The target is an MbcA/ParS/Xre antitoxin family protein from Bosea.

Target sequence: MIPAVLRLLDRWQADDPTVCRILNIEPDRLLAWRVGKYDDCGEELTTRLMILLHIHTRLRVMFTDPQRGYGWVSRPNDQFHGHTPLEVLGQRGLQGLIRVMDYLDAEAAS

Starting minibinder sequence: GEEEEEDRAFILLLAYADVVFMDIDEDGDDDDDDDDEIRKEILELYKMAIHLKNILKKRREKSGDNDRELENKIEKLEEIIKFLKSLLQ

A model of the two together, with the target as the first chain:
């Protein structure tokens, strides 16, 4: 699961500091992962990975072209007060991930 | 409840599979380093799909087979399992 989510975050154009904020991990842990040295996921990290995969699924429904979904994550958004959804995902705790997920869930229900 | 958690697990499985196979399609290079990671991910998906199918089959037995969405999920998991198994051979 970790390698797949790292590839997803790379497509969202998240740099390494941003990935660390989104996943709440230290830079050394990310560097180890990038060379194929994965470790055990705690419950919090697993929850973050699951929310990111859920967000991906919503974007795939909203945008027929996957590249438009990746671009949506990287562009400033009025719903997030001019911040990119990617910046919101990097907020401390799970609040940022939940905020983006809740927004996309609401769009899917309309 | 447990049924909501099972439904979330189904969505998660589909999301994970989508990312794994979208990356395969978009990576046109023959990258030998990725083959082992992709194979591990396919095996993980296979185990998850079997586990979830067994749980949903037990739910179907308790419910008396009136849930069309449950039947569709089980059929989808059976298709996914068959496909994943063919890739692991």
């Amino acid at each position: 699961m970790i390698p797949a989510v790292l590839r997803l975050l790379d497509r969202w154009q998240a740099d390494d500091p941003t990935v660390c904020r989104i996943l709440n991990i230290e830079p050394d842990r990310l560097l180890a992962w990038r060379v194929g040295k994965y470790d055990d996921c705690g419950e919090e990290l697993t929850t973050r990975l699951m929310i990111l995969l859920h967000i991906h699924t919503r974007l795939r429904v909203m945008f027929t072209d996957p590249q438009r979904g990746y671009g949506w994550v990287s562009r400033p958004n009025d719903q997030f007060h001019g911040h990119t959804p990617l910046e919101v995902l990097g907020q401390r705790g799970l609040q940022g991930l939940i905020r983006v997920m809740d927004y996309l869930d609401a769009e899917a229900a309309s | 409840g447990e049924e909501e958690e099972e439904d979330r697990a189904f969505i998660l499985l589909l999301a994970y599979a989508d990312v794994v196979f979208m990356d395969i399609d978009e990576d046109g290079d023959d990258d030998d380093d990725d083959d082992d990671e992709i194979r591990k991910e396919i095996l993980e998906l296979y185990k998850m799909a079997i586990h979830l199918k067994n749980i949903l089959k037990k739910r179907r037995e308790k419910s008396g087979d009136n849930d069309r969405e449950l039947e569709n999920k089980i059929e989808k998991l059976e298709e996914i399992i068959k496909f994943l198994k063919s890739l692991l051979q």

All structures and effects on binding described here are computed estimates, and none has been measured.

## Variant 1: N72K

Asn72 lies in the binder's third helix and makes no lasting contact with the target. Once N72K is made, the binder is predicted to grip the target about as tightly as the starting design does. Lys72 also stays clear of the interface, which probably explains the indifference, although binder Met22 now touches target Arg11. The starting design remains the template, the best design so far and the basis of the next variant.

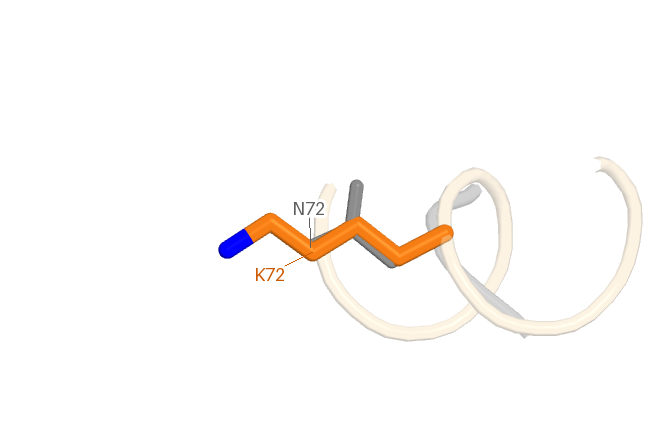
Close-up of N72K, with the old side chain in gray, the new one in orange, and no target residue (otherwise blue) near enough to be drawn. In every panel, a dashed line is a polar contact in that particular model; the text goes by what most predictions agree on, which may be fewer bonds.

## Variant 2: E41D

Glu41, in the binder's second helix, hydrogen-bonds to the backbone of target Ala4 and forms a salt bridge with target Arg7. The predicted consequence of E41D is strengthened binding. Asp41 keeps both interactions, adds a hydrogen bond to the backbone of target Met1, and rests against target Pro3 and Ala4. Binder Glu37 also gains a hydrogen bond to target Tyr38. A carboxylate on a shorter side chain appears to fit the target's exposed N-terminal backbone more snugly. This variant becomes the template.

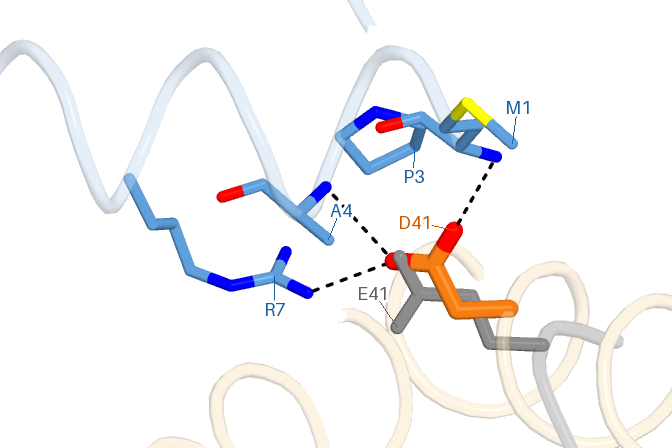
E41D with target Met1, Pro3, Ala4 and Arg7.

## Variant 3: D18E

Asp18, in the binder's first helix, makes a hydrogen bond to target His56 and a salt bridge to target Arg60. The modeled effect of D18E is reduced target engagement relative to the template. The variant cannot be placed reliably on the target, so its contacts offer no explanation. Since the charge is unchanged, the difference may lie in how the longer, more flexible glutamate positions its carboxylate. Asp18 stays.

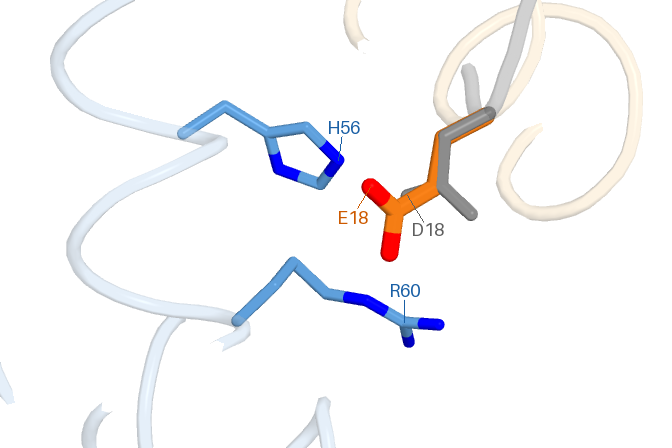
D18E laid onto the template's pose, with target His56 and Arg60.

## Variant 4: Y16K+K40R+E44K

Tyr16, in the binder's first helix, lies against target Met1 and Ala4 and hydrogen-bonds to the Met1 backbone. In the second helix, binder Glu44 also bonds to that backbone, while Lys40 only grazes target Gly36 and Tyr38. It seems from the prediction that Y16K+K40R+E44K binds far less strongly than the template. No dependable binding arrangement emerges. Replacing two partners of target Met1 with lysines plausibly removes useful contacts and brings positive charge to a region that accommodates acids, but no single swap can be blamed. All three are discarded.

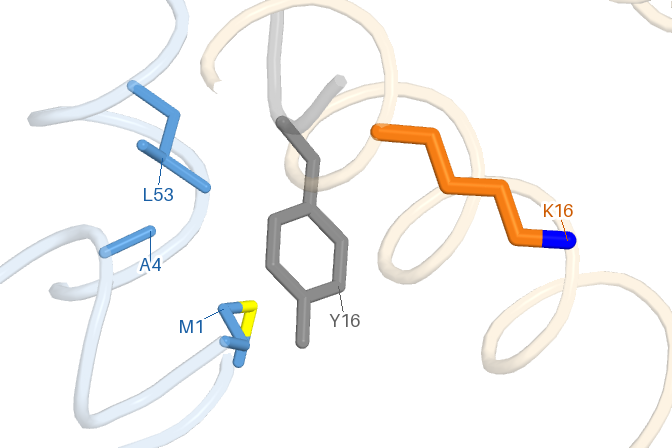
The Y16K swap with target Met1, Ala4 and Leu53.

## Variant 5: D41S

Binder Asp41 bonds to the backbone of target Met1 and Ala4, touches target Pro3 and Ala4, and pairs with target Arg7. Computed against the template, D41S is negative for binding. Its position on the target is too uncertain for contacts to be assigned. Serine can form hydrogen bonds, but it probably lacks the reach and charge that let either acid engage this site. The template keeps Asp41.

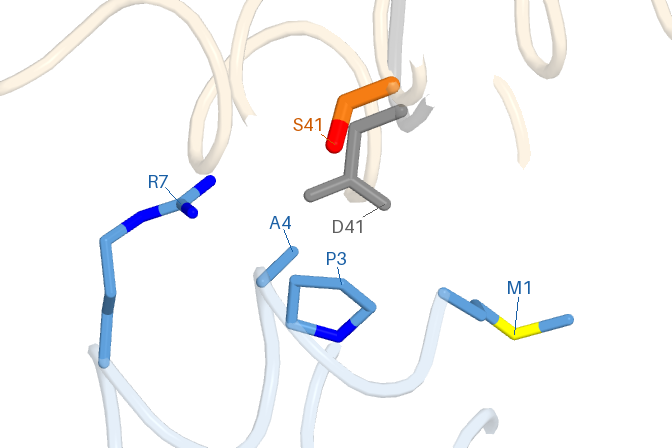
D41S with target Met1, Pro3, Ala4 and Arg7.

## Variant 6: E37A

Glu37, in the binder's second helix, leans on target Tyr38 and hydrogen-bonds to it. When E37A is modeled, the complex is stabilized. Ala37 sits against target Pro3, and binder Lys40 now lies along target Tyr38. A small nonpolar group may suit the proline ring better than a long charged one, and the lost hydrogen bond was presumably worth little. E37A joins the template.

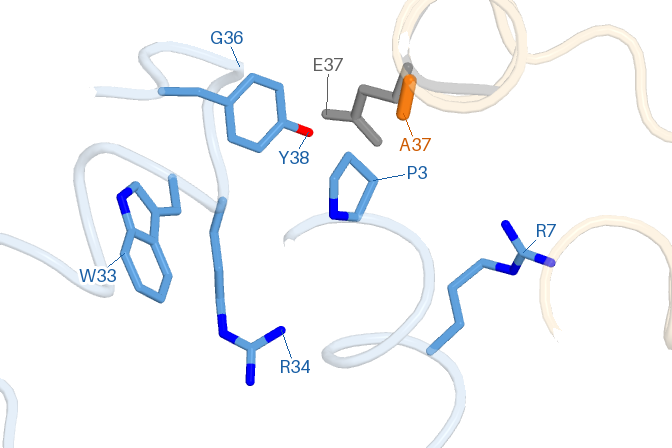
E37A with target Pro3, Arg7, Trp33, Arg34, Gly36 and Tyr38.

## Variant 7: V19I

Val19, in the binder's first helix, contacts target Ala4, Leu8, Leu53 and His56, and its backbone hydrogen-bonds to target Arg7. With V19I made, the binder is expected to hold the target about as tightly as the template does. Ile19 retains Ala4, Leu8 and His56 but loses Leu53 and the hydrogen bond, while binder Asp23 moves against target Arg7. This largely nonpolar patch apparently accepts either branched side chain. Val19 is retained.

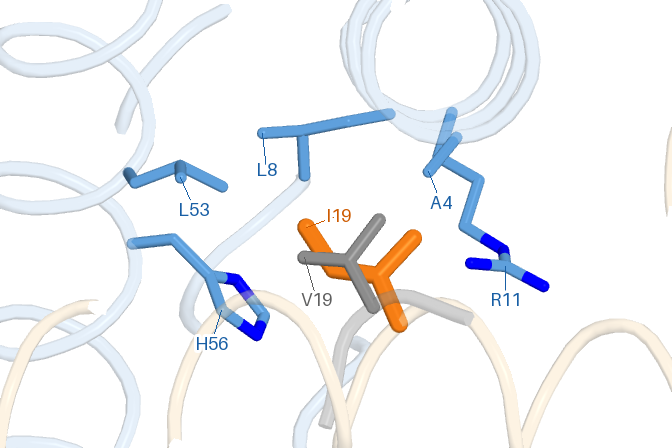
V19I with target Ala4, Leu8, Arg11, Leu53 and His56.

## Variant 8: D41Y

In the current template, binder Asp41 nestles against target Pro3 and Ala4 and bonds to the backbone of target Met1 and Ala4. The predicted consequence of D41Y is greatly weakened binding, and the variant finds no convincing placement. A bulky, neutral ring probably crowds the target's N-terminus and cannot reproduce the carboxylate's hydrogen bonds. Together with the glutamate and serine results, this suggests that both compactness and negative charge matter here. The swap is dropped.

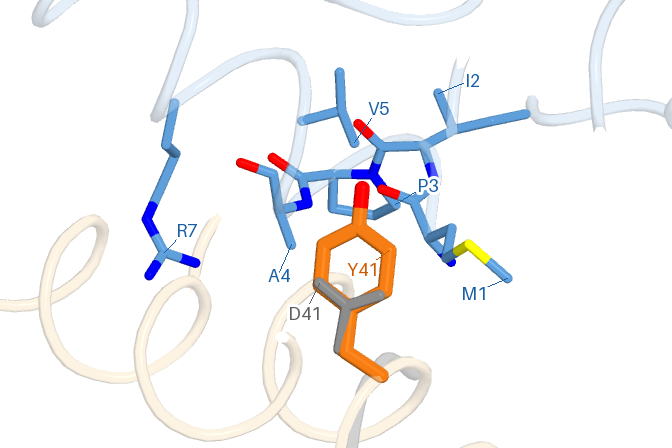
D41Y laid onto the template's pose, with target Met1, Ile2, Pro3, Ala4, Val5 and Arg7.

## Variant 9: I11L+L12F+M22E

All three swaps lie in the binder's first helix. Ile11 brushes target Thr57, Leu12 rests on target Met50 and Leu53, and Met22 touches target Arg7. For I11L+L12F+M22E, modeled target engagement is improved relative to the template.

Leu11 has no persistent partner, whereas Phe12 contacts target Met50, His54 and Met101. Glu22 hydrogen-bonds to target His56 and forms a salt bridge with target Arg60, interactions that binder Asp18 loses. Binder Ala15 and Asp23 gain contact with target His54 and Arg7, respectively, and binder Val19 leaves target Ala4. A larger ring on a hydrophobic patch and an acid among arginines are both plausible benefits, but their contributions cannot be separated. All three swaps enter the template.

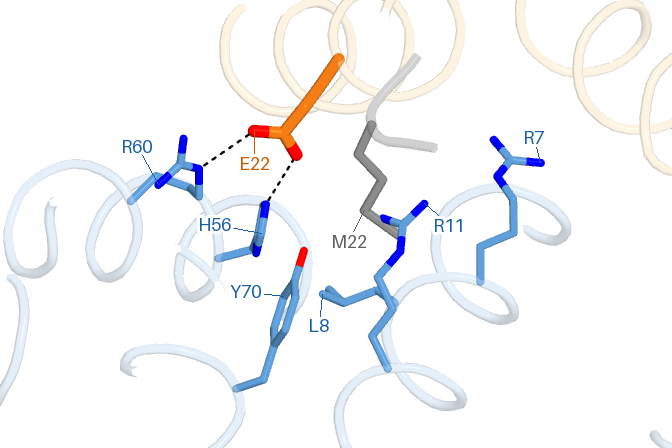
The M22E swap with target Arg7, Leu8, Arg11, His56, Arg60 and Tyr70.

## Variant 10: A15G

Ala15, midway along the binder's first helix, points its methyl group at target Leu53 and His54. The A15G variant is predicted to bind more strongly than the template. The backbones of binder Gly15 and Leu11 now hydrogen-bond to target Thr57. Leu11 also reaches target Arg58, and binder Arg8 meets target His54. In exchange, binder Phe12, Val19 and Glu22 give up interactions with target His54, Leu53 and His56, respectively. Glycine usually costs helix stability, but removing the methyl group probably lets the two helices approach more closely. A15G is carried forward.

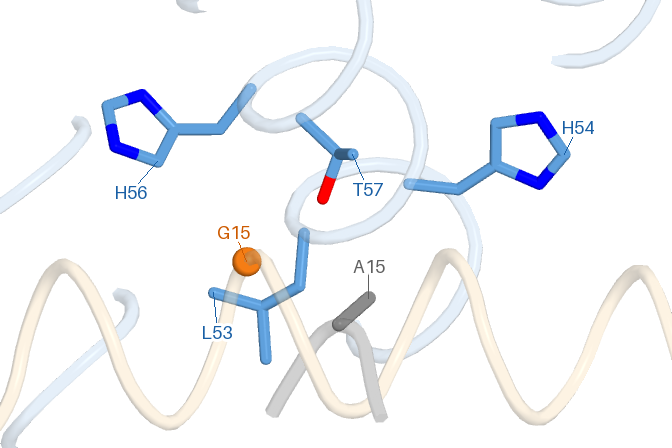
A15G with target Leu53, His54, His56 and Thr57.

## Variant 11: G15L+E22W+K40L

Binder Gly15 bonds through its backbone to target Thr57, and binder Lys40 lies along target Tyr38. Binder Glu22 now pairs with target Arg11 and hydrogen-bonds to target Tyr70. Computed against the template, G15L+E22W+K40L is strongly negative for binding.

The binder shifts on the target. Leu15 contacts target Leu53, His54 and Thr57, Trp22 lies on target Arg60 and Pro66, and Leu40 stays with target Tyr38. Despite some new contacts elsewhere, binder Arg8 and Leu11 lose target His54, and the backbone bonds to Thr57 disappear. Leucine at position 15 may wedge the helices apart, consistent with glycine's advantage over alanine, although the lost charge at position 22 or the third swap could also contribute. None is kept.

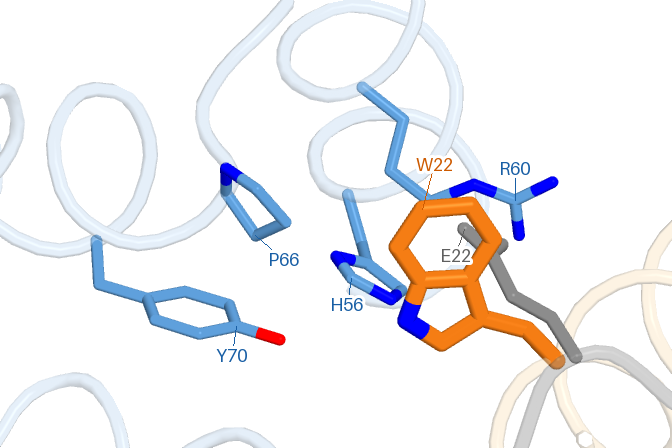
The E22W swap, with the old binder laid onto the new pose, beside target His56, Arg60, Pro66 and Tyr70.

## Variant 12: R8K

Arg8, early in the binder's first helix, lies against target His54 and forms a salt bridge with target Asp102. When R8K is modeled, the stability of the complex is essentially unaffected. Lys8 keeps the His54 contact without the salt bridge, suggesting that this ion pair contributes little. The template is unchanged.

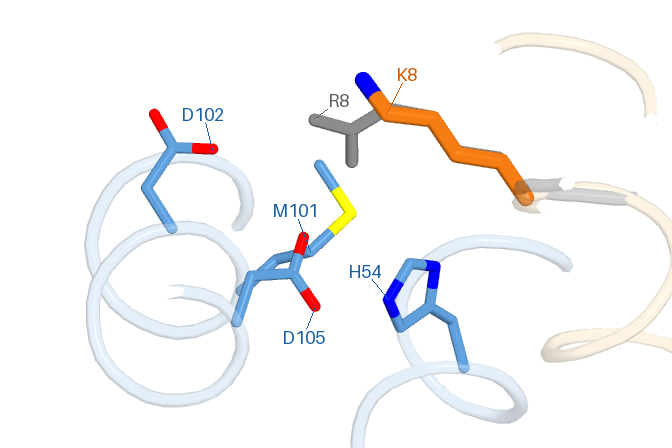
R8K with target His54, Met101, Asp102 and Asp105.

## Variant 13: R8Q

This swap removes the charge from binder Arg8, the partner of target His54 and Asp102. Once R8Q is made, the predicted grip on the target is about as tight as the template's. Gln8 only skims His54, and binder Glu26 loses its salt bridge to target Arg11. Neither positive charge nor close contact seems necessary at position 8. Arg8 remains.

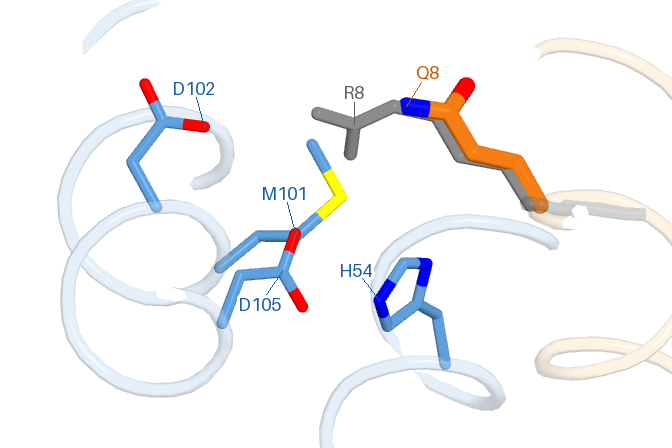
R8Q with target His54, Met101, Asp102 and Asp105.

## Variant 14: E26Q

Glu26, at the far end of the binder's first helix, forms a salt bridge with target Arg11. The expected consequence of E26Q is preserved binding. Gln26 makes only glancing contact with target Arg7 and Arg11. The bridge may be dispensable because binder Glu22 and Asp23 also supply negative charge nearby. The swap is not adopted.

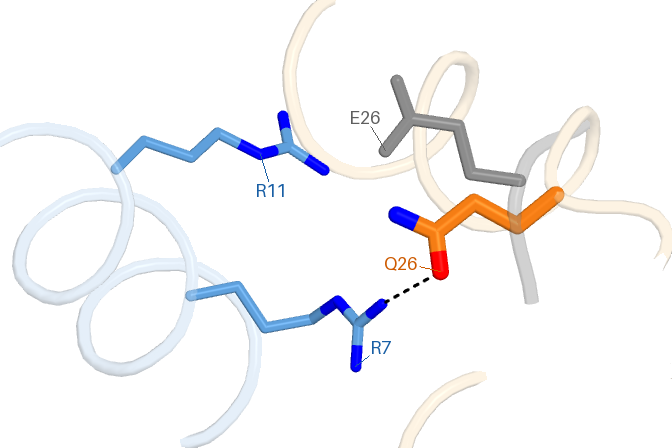
E26Q with target Arg7 and Arg11.

## Variant 15: D18Y

In this template, binder Asp18 again hydrogen-bonds to target His56, rests against it, and pairs with target Arg60. With D18Y, modeled target engagement is comparable to the template's. Tyr18 lies against target Thr57 and Arg60. Binder Glu22 turns from target Arg11 to take over the polar interactions with His56 and Arg60, and binder Arg8 leaves target His54. Glu22 may be compensating, an option unavailable when D18E was tried alongside Met22. Asp18 is kept.

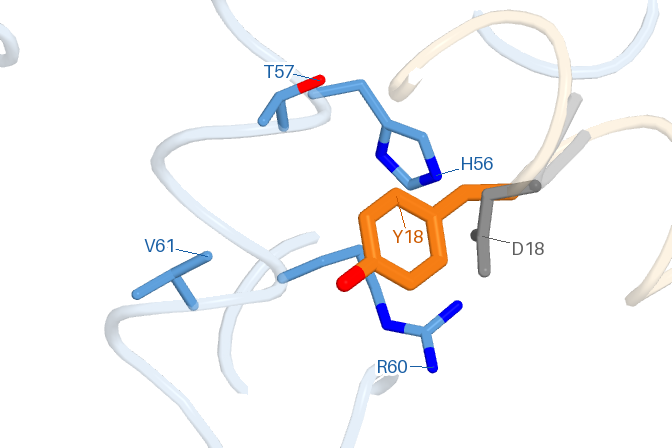
D18Y with target His56, Thr57, Arg60 and Val61.

## Variant 16: E22D

Binder Glu22 lies against target Arg11, forms a salt bridge with it, and hydrogen-bonds to target Tyr70. It seems from the prediction that E22D binds about as strongly as the template. Asp22 retains only the salt bridge, so the extra reach and the Tyr70 bond appear to add little. The template keeps Glu22.

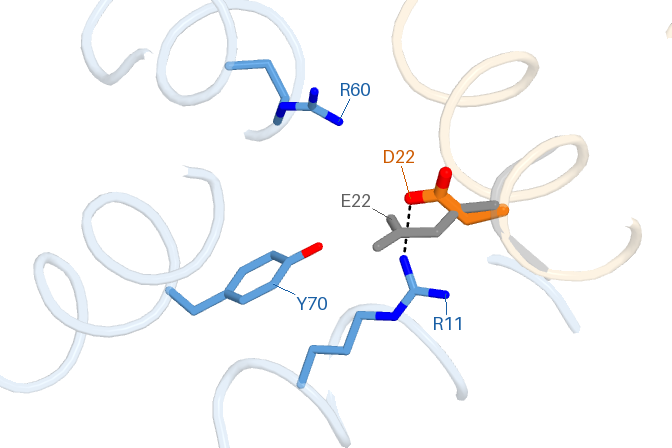
E22D with target Arg11, Arg60 and Tyr70.

## Final design and target preferences

The best design is variant 10, which carries I11L+L12F+A15G+M22E+E37A+E41D. It is predicted to bind far better than the starting design, and its interface is modeled with confidence.

Final sequence: GEEEEEDRAFLFLLGYADVVFEDIDEDGDDDDDDDDAIRKDILELYKMAIHLKNILKKRREKSGDNDRELENKIEKLEEIIKFLKSLLQ

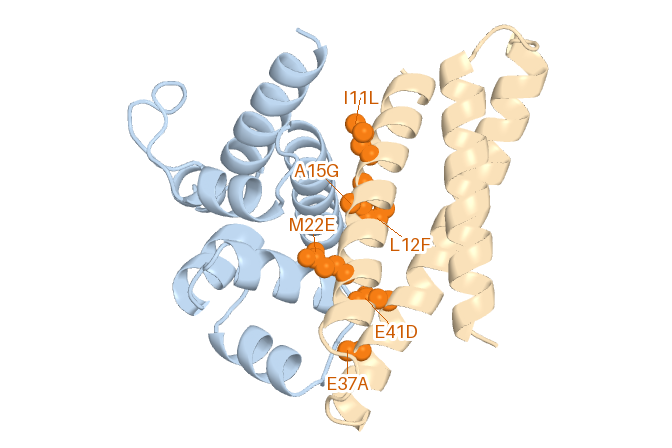
The whole final complex, with the target in pale blue, the binder in pale orange, and side chains that differ from the start as orange spheres.

The predictions favor a first helix that lies close to target Thr57, with glycine at binder position 15 and nonpolar side chains around it. Leu11 meets target His54 and Arg58, Phe12 covers target Met1, Met50 and Leu53, and valine or isoleucine at position 19 contacts target Ala4 and His56. At the target's N-terminus, they favor aspartate at binder position 41 and alanine at 37, with Tyr16 and Glu44 supplying further hydrogen bonds to the Met1 backbone.

Acids at binder positions 18, 22 and 23 complement target Arg7, Arg11 and Arg60. Position 22 accepts either acid, position 18 tolerates tyrosine when Glu22 is present, and the charges at 8 and 26 appear individually optional. The predictions argue against serine or tyrosine at 41, and against glutamate at 18 in the setting tested. They also disfavor lysines at 16 and 44 and bulky residues at 15 and 22, although these were tested only in combinations.